Engineer: The target is a DUF6894 domain-containing protein from Microvirga sp. VF16: MRCYFHLVSGHNVIADDTGIDVANLQTAEAEARKAIQELRREGEEADEIWDDWQLNVADAAGRVLLSLPLKAVL

The starting antibody Fv is: VH: EVQLVESGGGLVQPGGSLRLSCAASGFIFGFYAMSWVRQAPGKGPEWVANIKVLDGRKHYVDSVKGRFTISRDNAKNSLYLQMNSLRAEDTAVYYCARLRSRENLFIYWGQGTLVTVSS VL: DIQMTQSPSSLSASVGDRVTVTCRASEFISNKLNWYQQKPGKAPKVLIYAADNLESGVPSRFSGSGSGTDFTLTISSLQPEDFATYYCQQSSNNRITFGQGTKLEIK

Where do they meet?

Analyst: Numbering runs sequentially along each chain. Heavy Phe31 and Leu54 lie against hydrophobic target residues, including Leu7, Trp50 and Leu55, while heavy Lys52, Arg98 and Arg102 pair with the target's Glu44, Glu42 and Asp47. All structures and binding outcomes here are computed, not measured. Each step is compared with the template, the best design so far.

Engineer: I'm tempted to drop heavy S101P, in CDR-H3. Would I miss a better binder?

Analyst: Yes, predicted binding improves, so it enters the template. Proline gives up serine's backbone hydrogen bond to target Glu42 but still rests on Gly43, and heavy Val53 gains a backbone hydrogen bond to target Glu44. Proline may stiffen the loop helpfully.

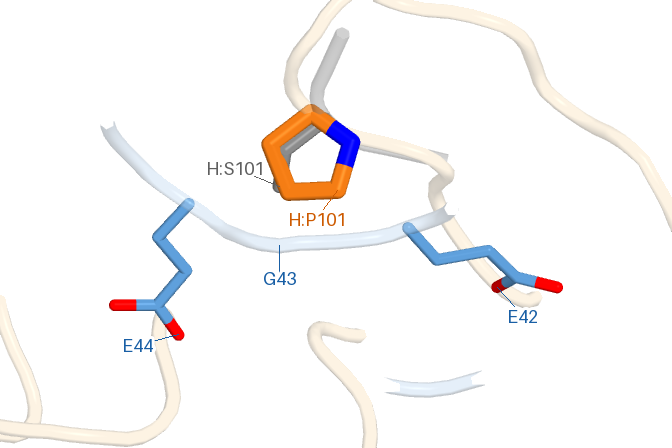
Heavy S101P beside target Glu42, Gly43 and Glu44, with the old side chain gray, the new orange and the target blue. In every panel, a dashed line is a polar contact in that particular model; the text follows the consensus of the predictions, so the two can differ.

Engineer: Is heavy I107G expected to increase affinity?

Analyst: Yes, an increase is expected, and it is kept. This CDR-H3 isoleucine only grazes target Glu42, glycine makes no lasting contact, and heavy Tyr32 loses its hydrogen bond to target Glu38. The contacts don't explain the gain.

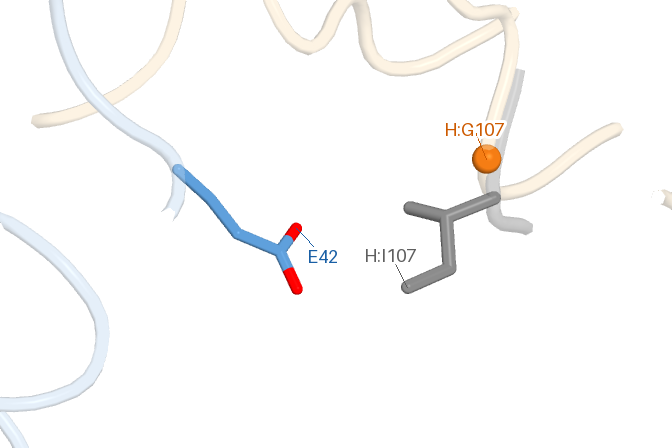
Heavy I107G near target Glu42.

Engineer: How would you classify heavy G30A with heavy K58L?

Analyst: Affinity-enhancing, by prediction, and both carry forward. In CDR-H1, alanine brushes target Ala15 as well as the Ile14 that glycine reaches. Position 58, in CDR-H2, stays clear of the target. Neither edit can be credited separately.

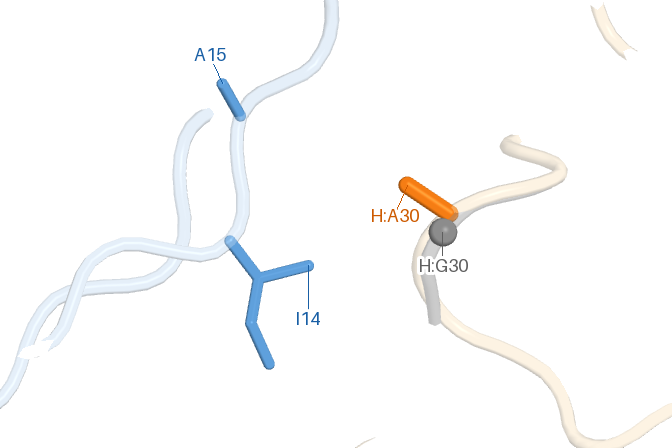
Heavy G30A with target Ile14 and Ala15.

Engineer: What is the expected outcome of heavy F31L, V53L and R57K?

Analyst: Probably much diminished binding. Leu31 trades phenylalanine's contacts with target Ile14 and Leu39 for Ala35. Leu53 retains target Ile14 but loses the backbone bond to Glu44, and position 57 makes no stable contact either way. Heavy Arg100 also loses its salt bridge to target Glu42. The blame can't be divided from this step.

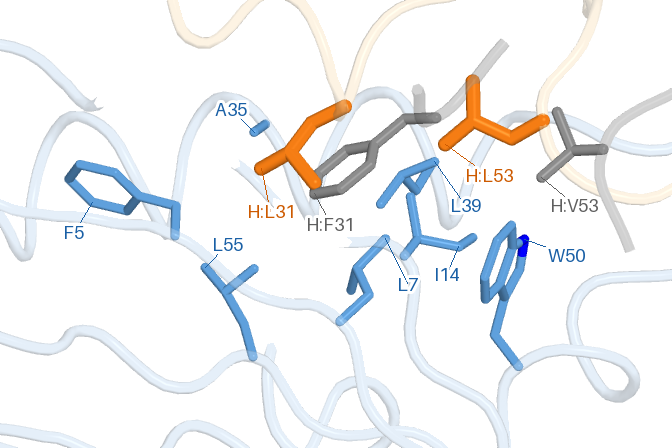
Heavy F31L and V53L among target Leu7, Ile14, Ala35, Leu39 and Leu55.

Engineer: Does heavy F31L with light S92Y and N94Y make a weaker binder?

Analyst: Yes, far weaker in the prediction. The two CDR-L3 positions don't engage the target before or after. Leu31 again swaps target Ile14 for Ala35, the antibody shifts, and heavy Arg98 loses its salt bridges to target Glu38 and Glu42.

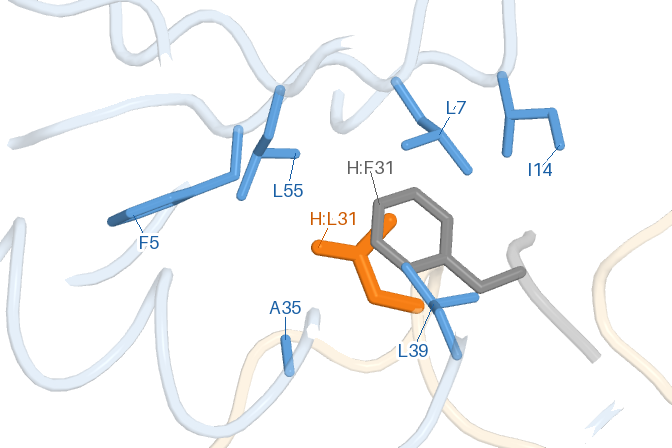
Heavy F31L with target Leu7, Ile14, Ala35, Leu39 and Leu55.

Engineer: Say we engineer in heavy F31N, R100K and R102P. Gain, loss or no real change?

Analyst: A large predicted loss. No reliable placement emerges, so the new contacts are unknown. Polar asparagine replaces a ring nestled in hydrophobic residues, and both arginines that bridge to target Glu42 and Asp47 are replaced. Any of these could hurt.

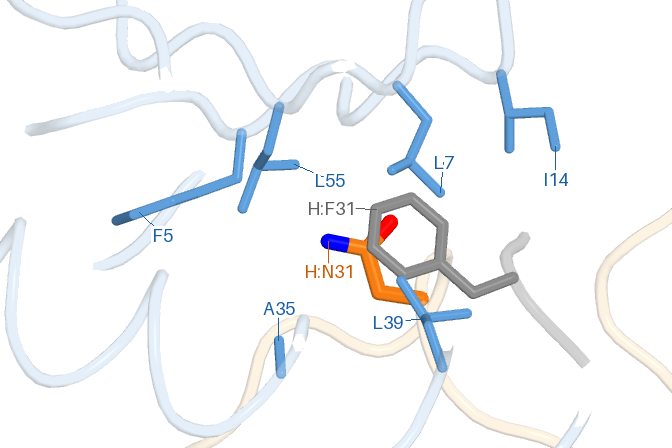
Heavy F31N with target Leu7, Ile14, Leu39 and Leu55.

Engineer: Would leaving heavy A30N off the panel mean missing a better binder?

Analyst: No, drop it; predicted binding declines sharply. Where alanine makes only light contact, asparagine hydrogen-bonds to target Asp17 and the Ala15 backbone, while heavy Pro101 leaves target Gly43. Perhaps the new bonds don't repay the cost of fitting a larger, polar group here.

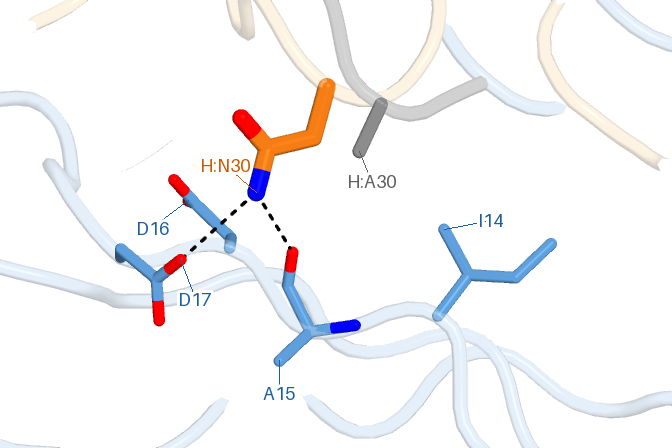
Heavy A30N with target Ile14, Ala15, Asp16 and Asp17.

Engineer: Should heavy F31R, L99W and R102K increase affinity?

Analyst: No, a large decrease is expected, and the docking is too uncertain to read. Leu99 only skims target Glu42, but Phe31 and Arg102 both make substantial contacts in the template. Putting a charge into the target's hydrophobic patch is a plausible cause, though not an isolated one.

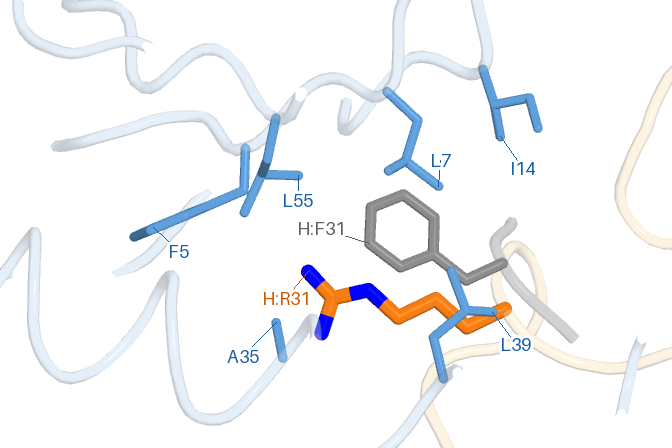
Heavy F31R with target Leu7, Ile14, Leu39 and Leu55.

Engineer: Classify heavy F31L, L54F and P101G together.

Analyst: Predicted to be strongly affinity-reducing. The antibody repositions, and Phe54 leaves target Glu44 and Trp50, reaching Leu7, Ile14 and Leu39, among others, while Leu31 loses the last two. Gly101 swaps contact with target Gly43 and Glu44 for a backbone bond to Glu38. The ring at 54 apparently doesn't make up for the other changes.

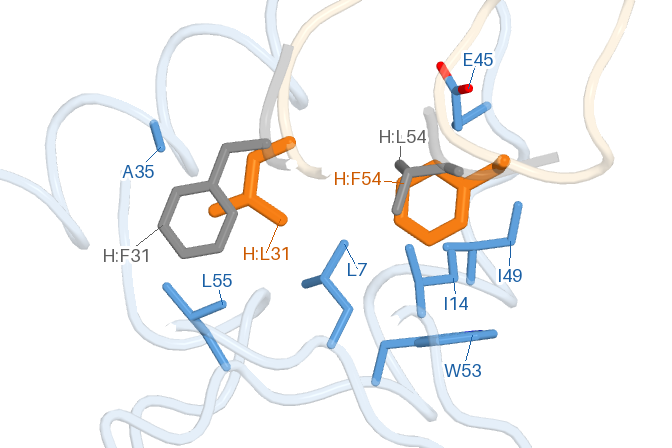
Heavy L54F and F31L with target Leu7, Ile14, Ile49 and Trp53, the old binder laid onto the new pose.

Engineer: What do you expect from heavy R57K, L99W and P101H?

Analyst: Probably improved binding, and all three join the template. Lys57 stays off the target, and Trp99 lightly touches Glu44 as well as Glu42. His101 moves from target Gly43 and Glu44 to Glu44 and Glu45, hydrogen-bonding to the Glu45 backbone. Heavy Arg102 exchanges its own bond to that backbone for a salt bridge with Glu45. A better fit to this acidic loop may explain the combined gain.

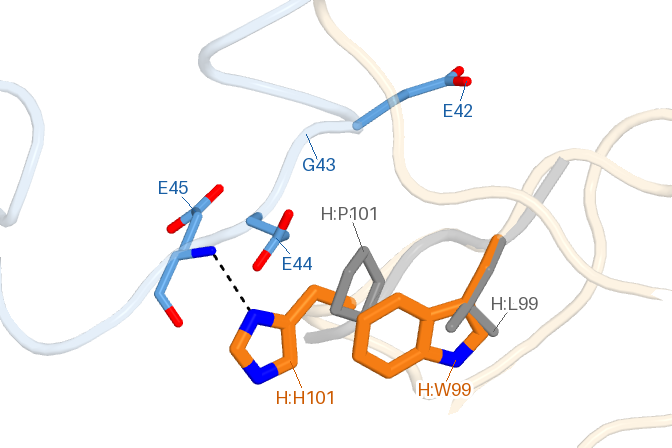
Heavy P101H and L99W along target Glu42, Gly43, Glu44 and Glu45.

Engineer: Do heavy V53L and H101P weaken binding?

Analyst: Yes, greatly, as modelled. Leu53 again loses the backbone bond to target Glu44, and proline keeps Glu44 but lets go of Glu45. Heavy Phe31 and Tyr32 both come away from target Leu39, so the disturbance spreads into CDR-H1.

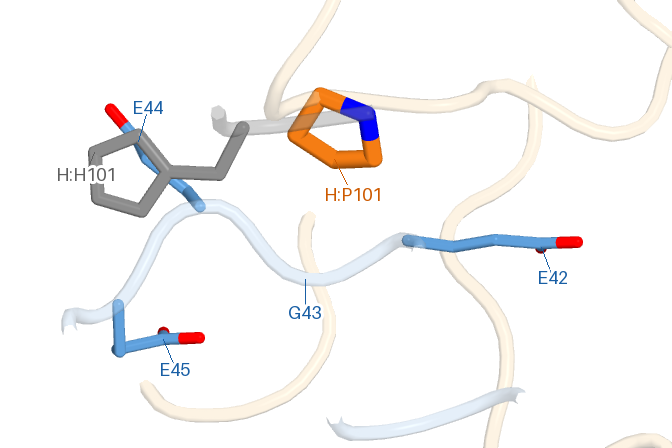
Heavy H101P with target Glu42, Gly43, Glu44 and Glu45.

Engineer: Say we make heavy F31L alone. Gain, loss or no change?

Analyst: A large computed loss, with no dependable binding position. The template's phenylalanine contacts target Phe5, Leu7, Ile14, Leu39 and Leu55. Leucine is hydrophobic too, so the ring's size and flat shape probably matter. This edit could account for much of the decline in earlier steps containing it.

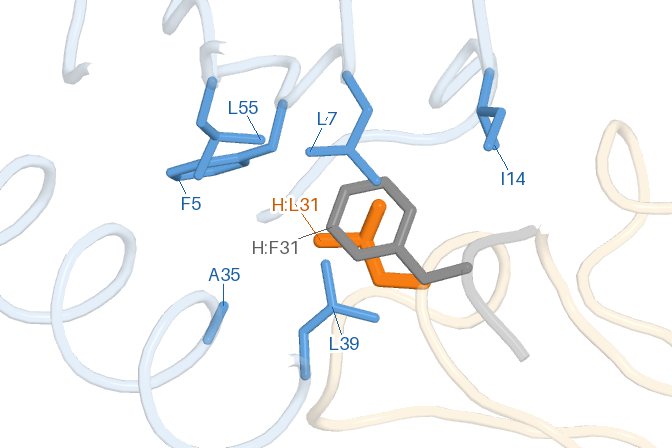
Heavy F31L with target Phe5, Leu7, Ile14, Leu39 and Leu55.

Engineer: If I skip heavy H101P with light S92Y, do I miss a better binder?

Analyst: No, predicted binding is about the same, so the template stands. Proline again loses target Glu45, heavy Leu54 picks it up, and light position 92 remains out of contact. Since proline is tolerated here, V53L looks the likelier culprit in their earlier pairing.

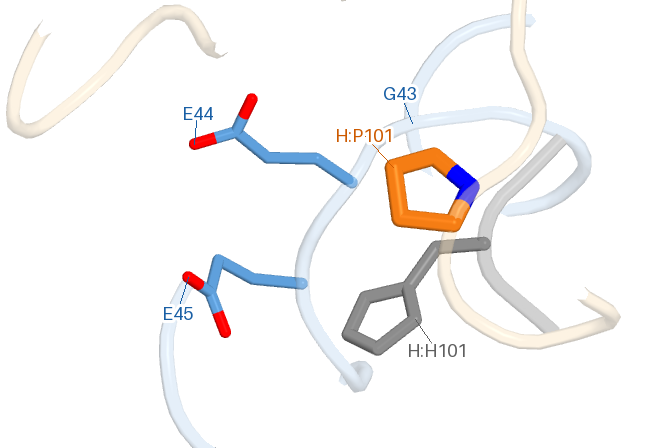
Heavy H101P with target Gly43, Glu44 and Glu45.

Engineer: Is light I96L expected to raise affinity?

Analyst: No change is expected, and it isn't kept. Neither CDR-L3 side chain holds on to the target. Heavy Arg102 merely switches its salt bridge from target Glu45 to Asp47.

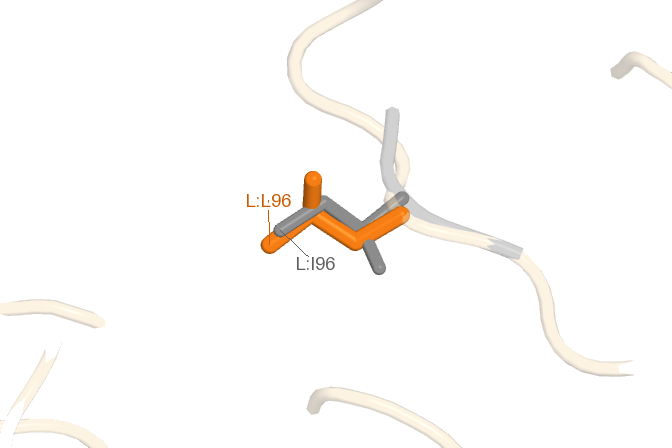
Light I96L, with no target residue close enough to draw.

Engineer: How does heavy H101S classify?

Analyst: Neutral by prediction, so histidine stays. Serine packs less against target Glu45 but preserves the bond to its backbone and the Glu44 contact. The histidine ring therefore seems dispensable in this template.

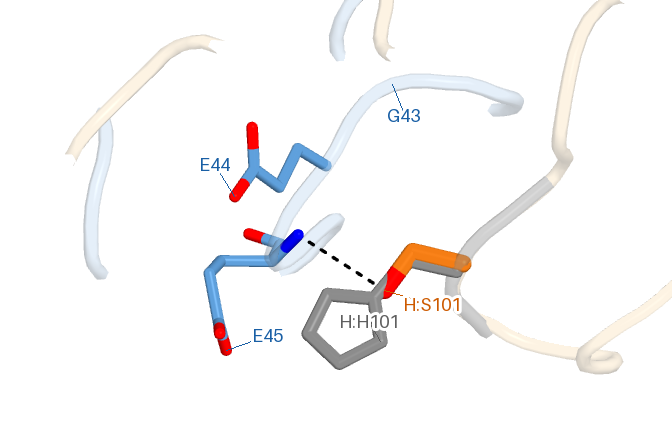
Heavy H101S with target Gly43, Glu44 and Glu45.

Engineer: What is the expected outcome of heavy Y32K?

Analyst: Probably much weaker binding. Tyrosine lies across target Glu38, Leu39, Glu42 and Gly43 and hydrogen-bonds to the Leu39 backbone. Lysine instead forms salt bridges with Glu38 and Glu42, while heavy Phe31 loses target Leu39 and heavy Val53 loses Ile14. Charge pairing apparently can't replace the ring's snug fit.

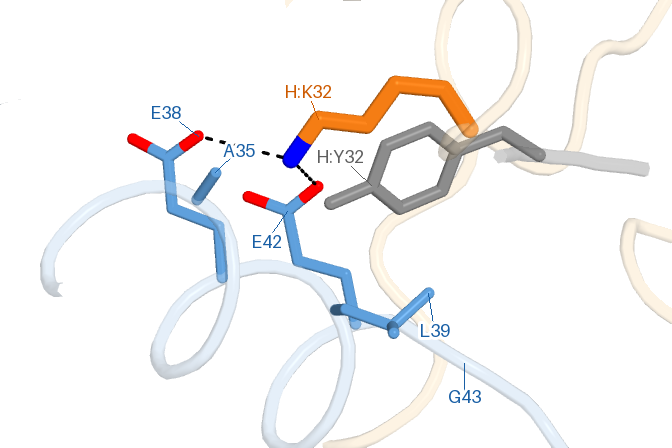
Heavy Y32K with target Glu38, Leu39, Glu42 and Gly43.

Engineer: Which design is best overall?

Analyst: The template carrying heavy G30A, R57K, K58L, L99W, S101H and I107G. It is predicted to bind far better than the start, with a confidently modelled interface: VH: EVQLVESGGGLVQPGGSLRLSCAASGFIFAFYAMSWVRQAPGKGPEWVANIKVLDGKLHYVDSVKGRFTISRDNAKNSLYLQMNSLRAEDTAVYYCARWRHRENLFGYWGQGTLVTVSS VL: DIQMTQSPSSLSASVGDRVTVTCRASEFISNKLNWYQQKPGKAPKVLIYAADNLESGVPSRFSGSGSGTDFTLTISSLQPEDFATYYCQQSSNNRITFGQGTKLEIK

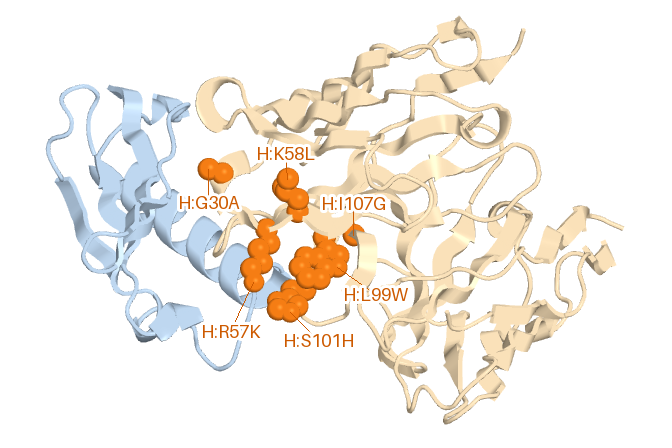
The final complex, with the target pale blue, the binder pale orange and side chains that differ from the start as orange spheres.

Engineer: So what does this target want from a binder?

Analyst: The predictions favor an interface carried by the heavy chain, with two aromatic anchors: Phe31 in the target's hydrophobic patch around Leu7, Ile14, Leu39 and Leu55, and Tyr32 against its helix at Leu39. Heavy position 30 suits a small alanine. Heavy Val53 and Leu54 supply hydrophobic contact and backbone bonds to target Glu44, though their replacements appear only in combinations.

Heavy Arg98, Arg100 and Arg102 complement the target's Glu38, Glu42 and Glu45, while heavy position 101 accepts histidine, serine and apparently proline. The light-chain edits show no benefit. Avoid losing either aromatic anchor, asparagine at heavy 30 and probably leucine at heavy 53, and don't assume that an extra hydrogen bond or salt bridge will improve predicted binding.